# Reading a Helical Minibinder Against a Truncated Oxidoreductase

## The starting design and how it sits

Our target is the probable truncated oxidoreductase (N-terminal part) protein from Ralstonia pseudosolanacearum. The binder is a minibinder of 64 residues.

Target sequence: MKRVQFDRYGSADAMRVGKYEVRQPKRGQVLVRVKAAAINPLDWKQRQGAMRLFMDKRFPKGMGSDFAGVVEAVGEGVDTFHVGDEVLGTMDVKRPGAFAEALVTASTNLVSCSVVNWSKFT

Starting design: SSKEADEFRNMIKSPEMQKEMKKYISDKKLEYVLEVVDKVAAQTKNPNLLMRIFMMVMAEAAAH

Co-folded model of the target and the binder:
Amino acid sequence: MKRVQFDRYGSADAMRVGKYEVRQPKRGQVLVRVKAAAINPLDWKQRQGAMRLFMDKRFPKGMGSDFAGVVEAVGEGVDTFHVGDEVLGTMDVKRPGAFAEALVTASTNLVSCSVVNWSKFT
Amino acid sequence: SSKEADEFRNMIKSPEMQKEMKKYISDKKLEYVLEVVDKVAAQTKNPNLLMRIFMMVMAEAAAH
Repeated sequence: MKRVQFDRYGSADAMRVGKYEVRQPKRGQVLVRVKAAAINPLDWKQRQGAMRLFMDKRFPKGMGSDFAGVVEAVGEGVDTFHVGDEVLGTMDVKRPGAFAEALVTASTNLVSCSVVNWSKFT
Repeated sequence: SSKEADEFRNMIKSPEMQKEMKKYISDKKLEYVLEVVDKVAAQTKNPNLLMRIFMMVMAEAAAH
């Protein structure tokens, strides 16, 4: 699978689209097929190293925090979501990666898309 | 933590914060934003997720 990632802290030149192996969700985790992701100031702050004390030491690192998508798989102990559910979520600050075809995250990072009826704002 | 999520929800609902939000959105939209915050808090105790969804719905409400 593909994602936006960076191999070092730096400017926008540090970003690339790279190959990424998406692991099976462990206990309490959910695999999400990403449909949309938002761009936030946090994204480039993480790439620039402003958050390096909160992030693990390894590279490459993913980018992106906020996403919408569809549940593709659930790990053991996840009863709140099922395959096919439409969800909103955010990645942990220390483990970004929403600019991807798919991601794995804790079920506590997700809510049903039904929490918002966007037509209420038109 | 669950405590942090509750504190964030209470801050959003405070009279001071509601007065500030009313500068940017209608009373009807504010009522719905608060309803969304309650629905999210019923599904998760993750304070970061609650804050991010609040910011998304506020941005949408203020844009229209």

Every structure and every change in binding described here is a computational model's forecast, not a laboratory observation.

Two binder helices, the third and the fourth, face the target, together with the loop that joins them. On helix 3, Lys29, Tyr32 and Val33 gather around the target's Phe121, and Tyr32 also hydrogen-bonds to the backbone of Asn117. Further along, Val36 meets Val116, Lys39 and Val40 meet Val115, and Gln43 reaches Val111 and the backbone of Ser112.

In the loop, Thr44 hydrogen-bonds to the backbone of the target's Thr108, and Asn46 hydrogen-bonds to Asn109. Helix 4 then runs back across the surface. Leu49 covers Gly89, Thr90, Asn109 and Leu110, Arg52 forms a salt bridge with Asp66, and Ile53 sits on Val111. Val57, Glu60 and Ala61 return us to Phe121, the first two also touching Trp118.

So the target offers a greasy, aromatic end, a stretch of exposed backbone, and one clear negative charge. This design is our first baseline, and each mutant is compared with the baseline of its moment.

## Q43S, I53A and E60K

The first mutant carries three replacements. Gln43, on helix 3, packs against the target's Val111 and hydrogen-bonds to the backbone of Ser112. Ile53, on helix 4, also packs against Val111, and Glu60, near the end of that helix, lies against Trp118 and Phe121.

Together, the replacements are predicted to destabilize the complex by a large margin, so the baseline stays. The model offers no dependable placement, which leaves no new contacts to read. Serine and alanine are both shorter than what they replace, so lost contact around Val111 may contribute, but the three effects cannot be separated.

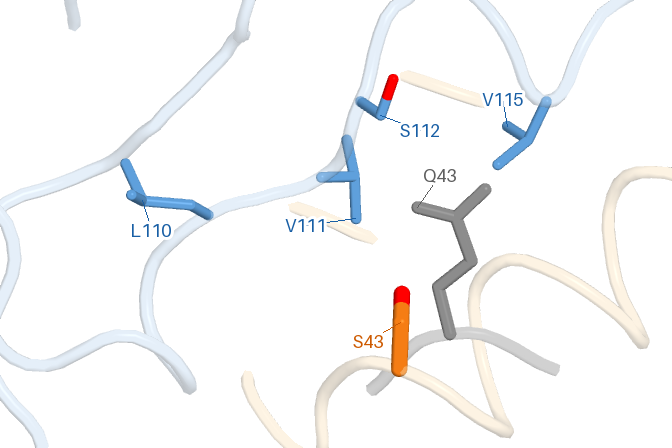
Close-up of Q43S near the target's Leu110, Val111, Ser112 and Val115, with the old side chain in gray, the new one in orange and the target's residues in blue. Here and below, any dashes link polar atoms that lie close in one sampled model; the description keeps to bonds found in a majority of the models.

## N46S

Now a single replacement in the loop between helices 3 and 4. In the baseline, the side chain of Asn46 hydrogen-bonds to the target's Asn109.

The predicted effect of serine is strongly negative, and the baseline is kept. The mutant's position on the target is too uncertain to show what Ser46 does. Serine is still polar, but it is smaller and lacks the amide group, so it probably cannot stand in for asparagine here.

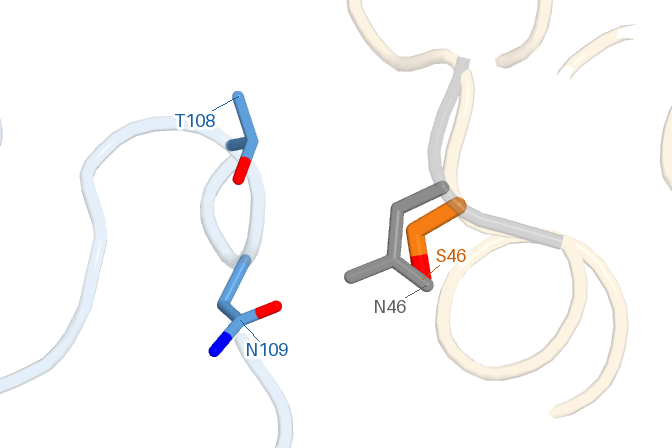
Close-up of N46S with the target's Thr108 and Asn109.

## Y32E, R52S and H64L

Three replacements again. Tyr32 on helix 3 packs on the target's Lys120 and Phe121 and hydrogen-bonds to the backbone of Asn117. Arg52 on helix 4 packs on Asp66 and Thr90 and pairs its charge with Asp66. His64, at the binder's very end, only grazes Phe121.

This mutant is predicted to destabilize the complex severely, and we return to the baseline. No reliable interface remains to inspect. Glutamate has no aromatic ring and serine has no charge to offer Asp66. Either loss could plausibly hurt, though the combination does not say which matters more.

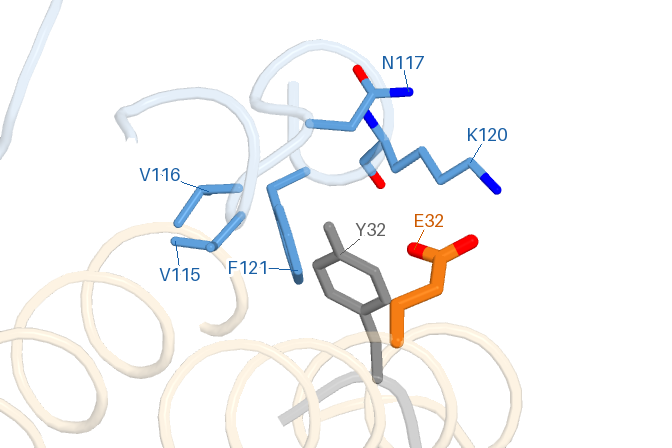
Close-up of Y32E with the target's Val115, Val116, Asn117, Lys120 and Phe121.

## V40A, L49W and E60M

Val40 on helix 3 packs on the target's Val115. Leu49, at the start of helix 4, covers Gly89, Thr90, Asn109 and Leu110. Glu60 touches Trp118 and Phe121. Here they become alanine, tryptophan and methionine.

A large negative effect is predicted, and none of the three is carried forward. The modelled pose is not trustworthy enough to give contacts. Tryptophan is much bulkier than leucine and may not fit where Leu49 sits, but that is only one candidate among three replacements.

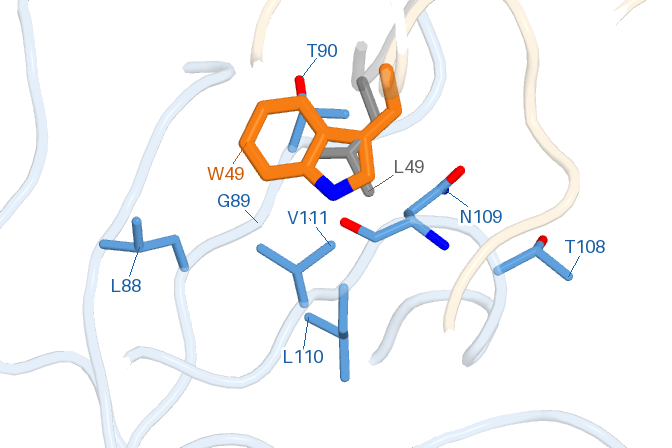
Close-up of L49W with the target's Leu88, Gly89, Thr90, Thr108, Asn109, Leu110 and Val111.

## K29Q

Lys29 sits near the start of helix 3 and packs on the target's Phe121. This mutant replaces it with glutamine and changes nothing else.

The complex is predicted to be destabilized, plainly but not drastically, so lysine stays in the baseline. The pose survives, and Gln29 now makes only slight contact with Phe121. Glutamine is shorter and uncharged, which may explain the weaker hold on the ring.

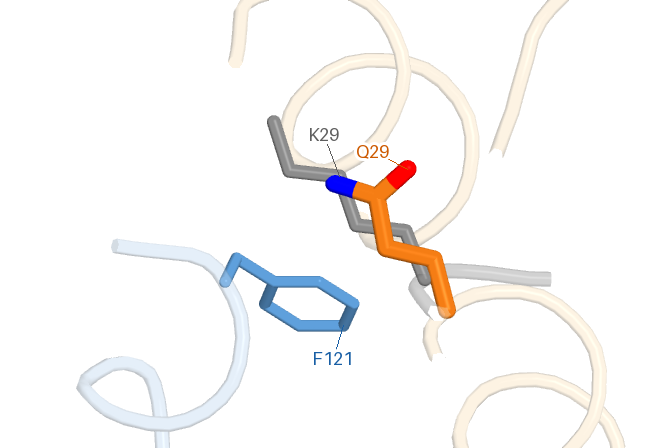
Close-up of K29Q with the target's Phe121.

## N46R

Back to the loop, where Asn46 hydrogen-bonds to the target's Asn109. This time the replacement is arginine, which is long and positively charged.

The prediction is heavily negative, and asparagine remains. Once more the model cannot place the binder with confidence. Arginine can form hydrogen bonds, so polarity alone does not seem to be enough; its extra size and charge are the likely trouble.

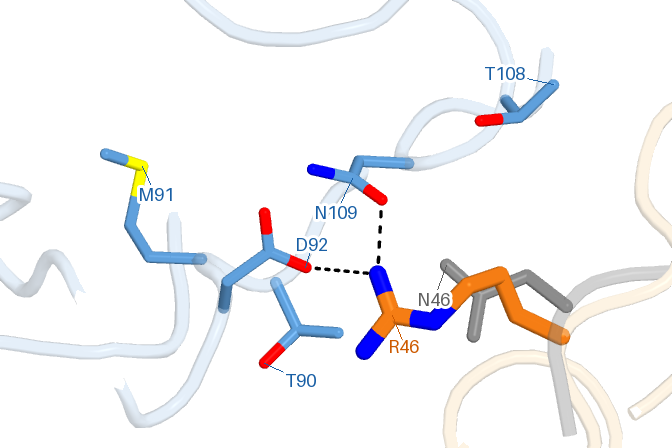
Close-up of N46R with the target's Thr90, Met91, Asp92, Thr108 and Asn109.

## M56K

Met56 lies on helix 4 and makes only marginal contact with the target's Trp118. The mutant puts lysine there.

The predicted effect is close to neutral, and the baseline keeps its methionine. Lys56 lightly touches Ala38 as well as Trp118. With so little contact before or after, a small change in predicted binding is unsurprising.

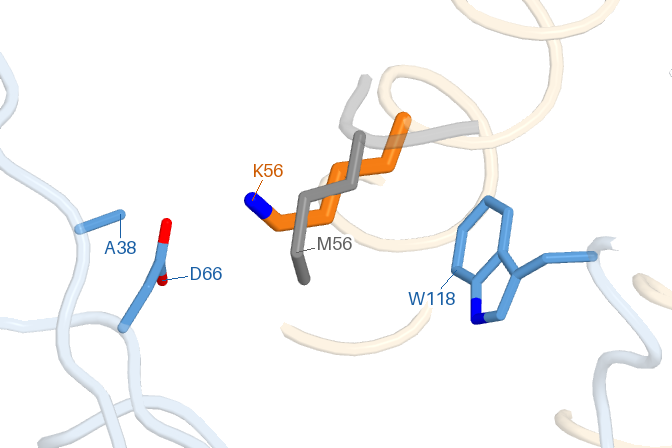
Close-up of M56K with the target's Ala38, Asp66 and Trp118.

## Q43K

Gln43 on helix 3 packs on the target's Val111 and hydrogen-bonds to the backbone of Ser112. Here it alone is replaced, by lysine.

Predicted binding hardly moves, and glutamine is retained. Lys43 has only faint contact with Val111 and Val115, and the hydrogen bond to Ser112 is gone. Elsewhere, Lys39 loses its packing on Val115 and Thr44 loses its hydrogen bond to Thr108, while Ile53 gains Leu88 and Met56 gains Asp66. The gains may roughly offset the losses.

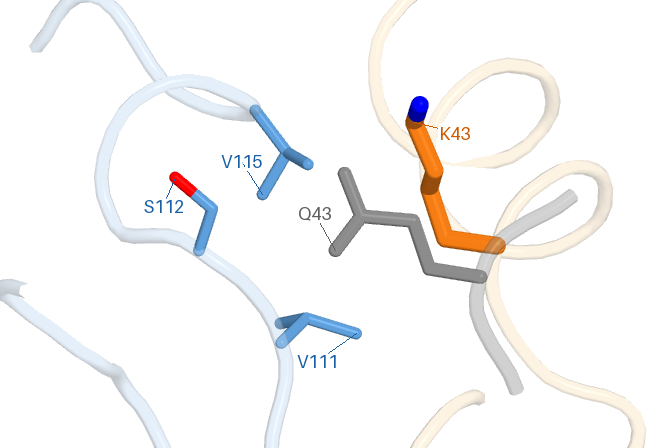
Close-up of Q43K with the target's Val111, Ser112 and Val115.

## K29S

We revisit Lys29, which packs on the target's Phe121, and replace it with serine.

The mutant is predicted to destabilize the complex to a moderate degree, so lysine holds its place in the baseline. Ser29 still packs on Phe121, and Tyr32 even gains packing on Asn117, so the contact list does not account for the loss. Serine, like glutamine at this position, lacks lysine's length and positive charge, and that shared difference is a reasonable suspect.

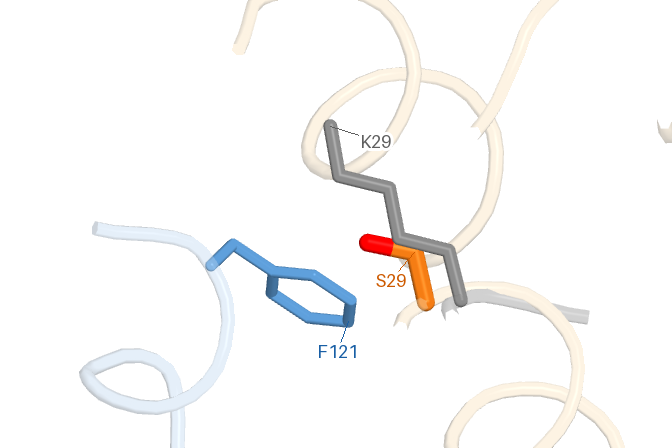
Close-up of K29S with the target's Phe121.

## V33W, V57L and H64V

Val33 on helix 3 packs on the target's Phe121. Val57, on helix 4, touches Val116, Trp118 and Phe121. His64 at the chain end barely reaches Phe121. The replacements are tryptophan, leucine and valine.

The model predicts a severe loss, and the baseline is unchanged. There is no settled pose from which to read contacts. Two of the side chains grow where the helices meet Phe121, so crowding is a fair guess, but the trio cannot be untangled.

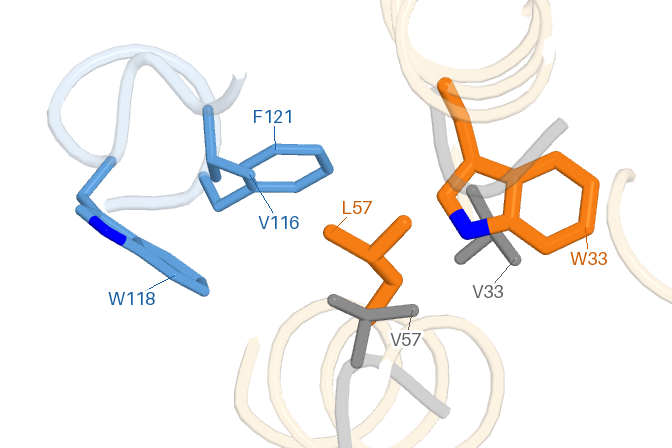
Close-up of V57L and V33W with the target's Val116, Trp118 and Phe121.

## N46G

Asn46 is replaced once more, now by glycine, which removes the side chain that hydrogen-bonds to the target's Asn109.

The predicted effect is negative and large, and Asn46 stays. Confidence in the placement collapses here too. Glycine has no side chain to make that bond, and it may also loosen the loop. Serine, arginine and glycine differ greatly, yet none offers asparagine's compact amide.

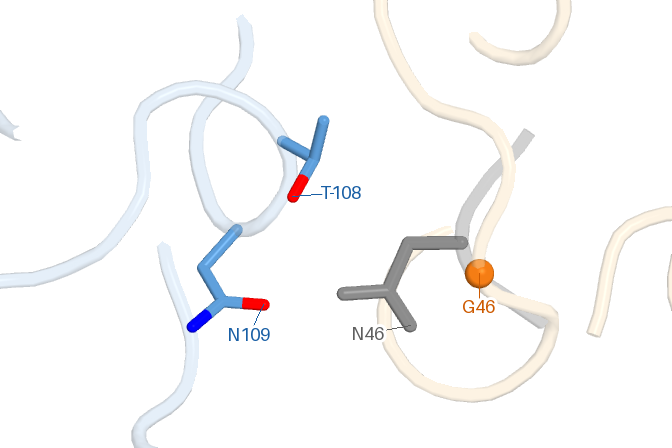
Close-up of N46G with the target's Thr108 and Asn109.

## V33L, K39R and V57A

Val33 packs on the target's Phe121, Lys39 on Val115, and Val57 on Val116, Trp118 and Phe121. The mutant has leucine at 33, arginine at 39 and alanine at 57.

This combination is predicted to stabilize the complex, and all three replacements enter the baseline. Leu33 keeps Phe121. Arg39 keeps Val115 and adds a hydrogen bond to its backbone. Ala57 retains only Phe121. Around them, Lys29 gains a hydrogen bond to the backbone of Phe121, Met56 packs on Trp118, and His64 packs on Thr122. A smaller residue at 57 may give its neighbors room, but the credit belongs to the set.

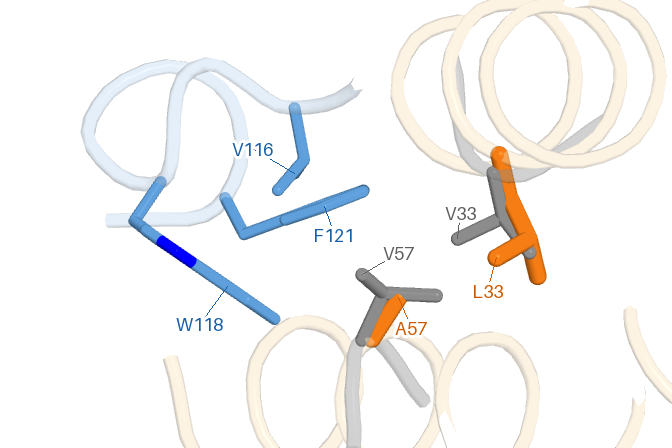
Close-up of V57A and V33L with the target's Val116, Trp118 and Phe121.

## Y32W, V36I and T44A

In the new baseline, Tyr32 packs on the target's Asn117, Lys120 and Phe121 and hydrogen-bonds to the backbone of Asn117. Val36 packs on Val116. Thr44, in the loop, packs on Val111 and hydrogen-bonds to the backbone of Thr108. They become tryptophan, isoleucine and alanine.

The complex is predicted to be strongly destabilized, and the baseline does not change. No contacts can be assigned with confidence. Alanine's side chain cannot form the hydrogen bond that Thr44 makes, which is one possible cause, and the two larger side chains are others.

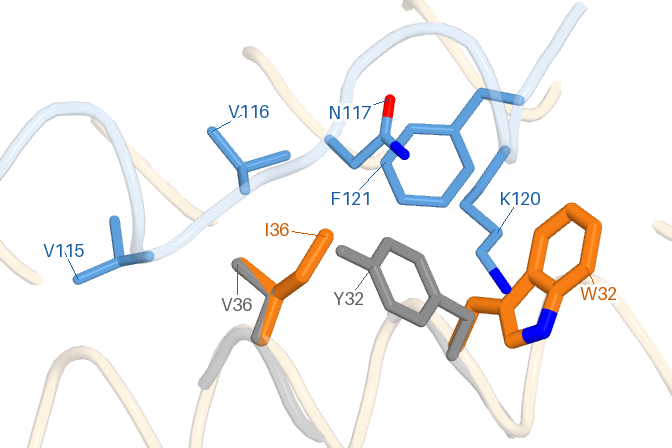
Close-up of Y32W and V36I, with the mutant laid onto the earlier design's pose, beside the target's Val115, Val116, Asn117, Lys120 and Phe121.

## K29Q, R39K and A57V

Lys29 packs on the target's Phe121 and hydrogen-bonds to its backbone. Arg39 does the same with Val115. Ala57 packs on Phe121. This mutant has glutamine at 29, and returns 39 and 57 to the starting lysine and valine.

The predicted effect is sharply negative, and the baseline keeps Lys29, Arg39 and Ala57. The model finds no pose it can support. Losing the charge at 29 may contribute, since glutamine alone is also unfavorable there in the earlier background, but the share of each replacement is unknown.

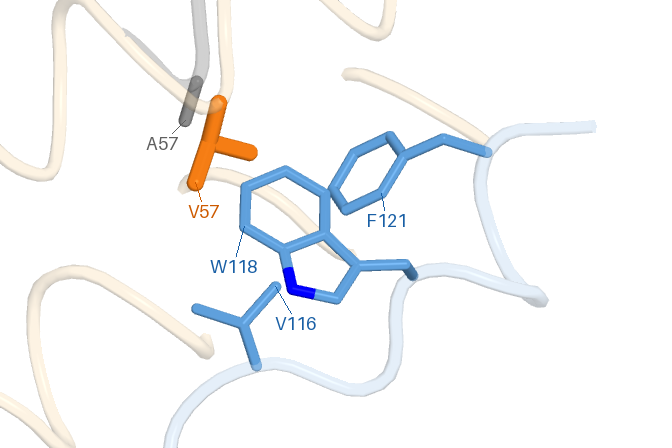
Close-up of A57V with the target's Val116, Trp118 and Phe121.

## H64Q

His64, the binder's last residue, now packs on the target's Thr122. Glutamine replaces it.

Predicted binding stays essentially level, so histidine remains. Gln64 also packs on Thr122. Gln43 picks up Val115, while Met56 lets go of Trp118. Both side chains are polar and can lie against threonine, which may be all this position asks.

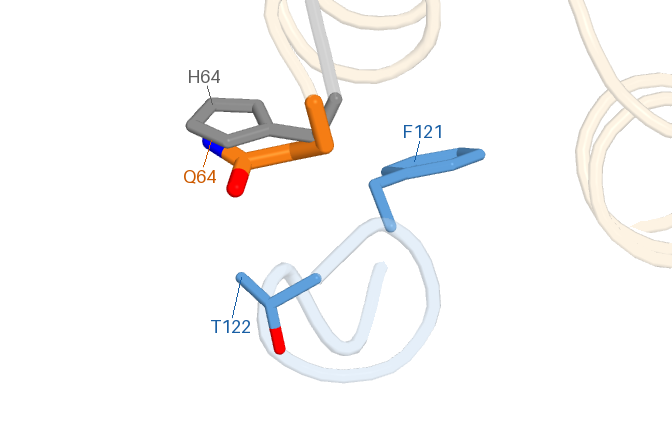
Close-up of H64Q with the target's Phe121 and Thr122.

## M56K on the current baseline

The same replacement returns in a changed setting. Met56 on helix 4 now packs properly on the target's Trp118, and lysine takes its place.

This time the mutant is predicted to stabilize the complex, and Lys56 joins the baseline. It packs on Trp118 just as methionine does, so the contacts alone do not explain the gain. Lysine's positive charge beside an aromatic ring may help. That the same replacement is neutral in the starting design suggests that the benefit depends on its surroundings.

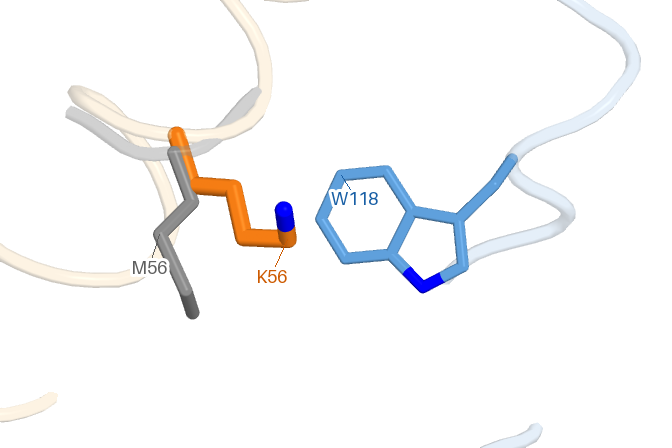
Close-up of M56K with the target's Trp118.

## E60M

Glu60, one turn further along helix 4, packs on the target's Trp118 and Phe121. The mutant replaces it with methionine.

The predicted effect is positive, and Met60 is carried forward. It packs on Trp118 but no longer on Phe121, and Leu49 gains Val111. An uncharged, greasy side chain probably suits the tryptophan better than glutamate does, even with one contact fewer.

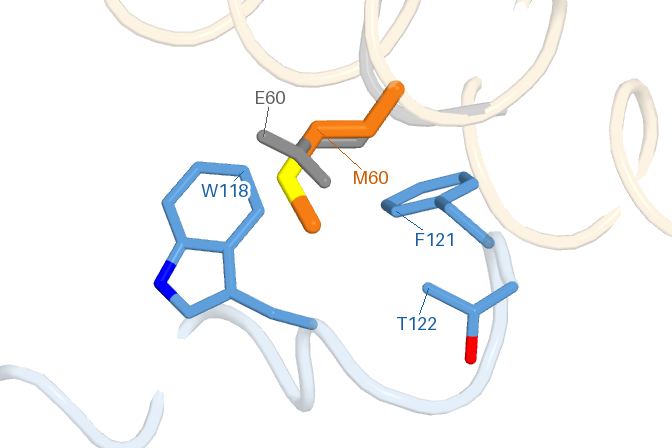
Close-up of E60M with the target's Trp118, Phe121 and Thr122.

## A5M, R9Y and K28E

These three replacements lie away from the interface. Ala5 and Arg9 are on helix 1, and Lys28 is at the start of helix 3. None has a lasting contact with the target.

The mutant is predicted to stabilize the complex, and all three replacements join the baseline. Met5, Tyr9 and Glu28 still have no lasting target contact, so the interface does not explain the gain. An effect on the binder's own fold is possible, but these contacts cannot show it.

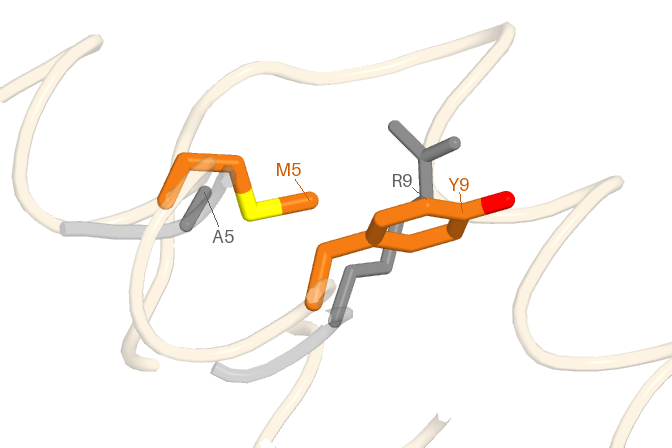
Close-up of A5M and R9Y, with no target residue close enough to be drawn.

## Y32K, Q43V and A57V

Tyr32 packs on the target's Lys120 and Phe121 and hydrogen-bonds to the backbone of Asn117. Gln43 packs on Val111 and hydrogen-bonds to the backbone of Ser112. Ala57 packs on Phe121. They are replaced by lysine, valine and valine.

A large destabilization is predicted, and the baseline stands. The interface can no longer be placed reliably. Lysine brings a positive charge close to the target's Lys120 and gives up the aromatic ring, while valine's side chain cannot hydrogen-bond. Each is a plausible cause, and none is isolated.

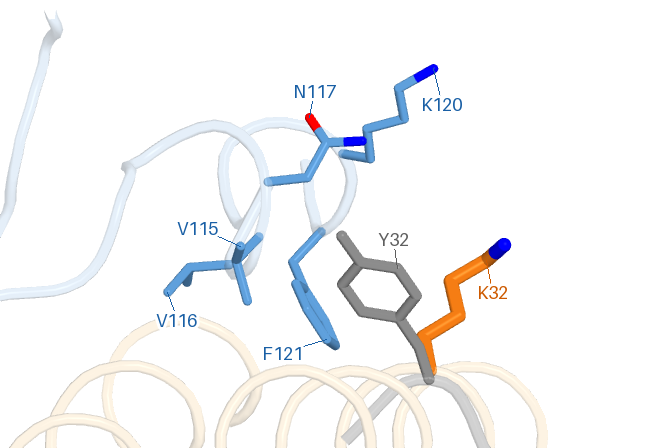
Close-up of Y32K with the target's Val115, Val116, Asn117, Lys120 and Phe121.

## The best design

The best design is therefore the baseline that gains A5M, R9Y and K28E. It also carries V33L, K39R, V57A, M56K and E60M, and its predicted improvement over the starting design is large.

Best design: SSKEMDEFYNMIKSPEMQKEMKKYISDEKLEYLLEVVDRVAAQTKNPNLLMRIFMKAMAMAAAH

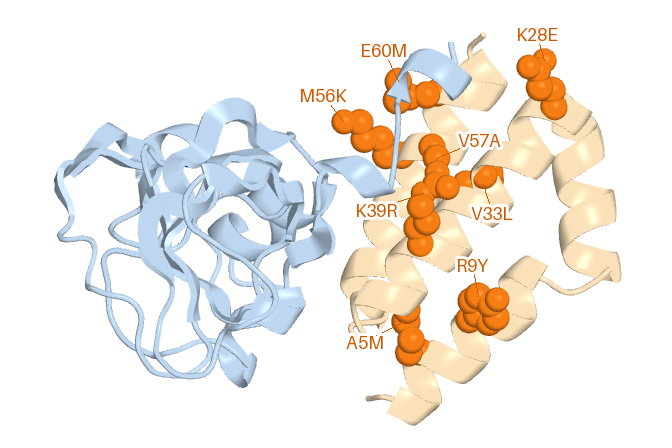
The whole complex, with the target in pale blue, the binder in pale orange and the side chains that differ from the start as orange spheres.

## What this target wants from a binder

The firmest lesson sits in the loop. At position 46, the predictions favor asparagine, facing the target's Asn109. Serine, arginine and glycine, each tried alone, all bring a severe predicted loss.

At the aromatic end, the predictions favor lysine at 29, since glutamine and serine each weaken the modelled complex. They also favor a greasy residue at 60 and, once the surroundings are adjusted, lysine at 56, both against Trp118. Leucine at 33, arginine at 39 and alanine at 57 arrive together, so they are best kept as a set. Larger residues at 57 appear only in failing combinations, although the starting design tolerates valine there.

Other positions are worth preserving, with less certainty. Tyr32 offers an aromatic ring and a hydrogen bond, Thr44 bonds to exposed backbone, Arg52 answers the negative charge of Asp66, and Val36, Val40 and Leu49 supply modest greasy contact. Changes to these are predicted to be costly, but always in company.

Some positions look more forgiving. Gln43 accepts lysine with little predicted change, though serine and valine there occur only in failing groups, and His64 accepts glutamine.

What the predictions advise against, then, is disturbing Asn46, removing the charge at 29, and changing several contact residues at once. They also leave a reminder that replacements far from the target can matter, even when the contacts cannot say why.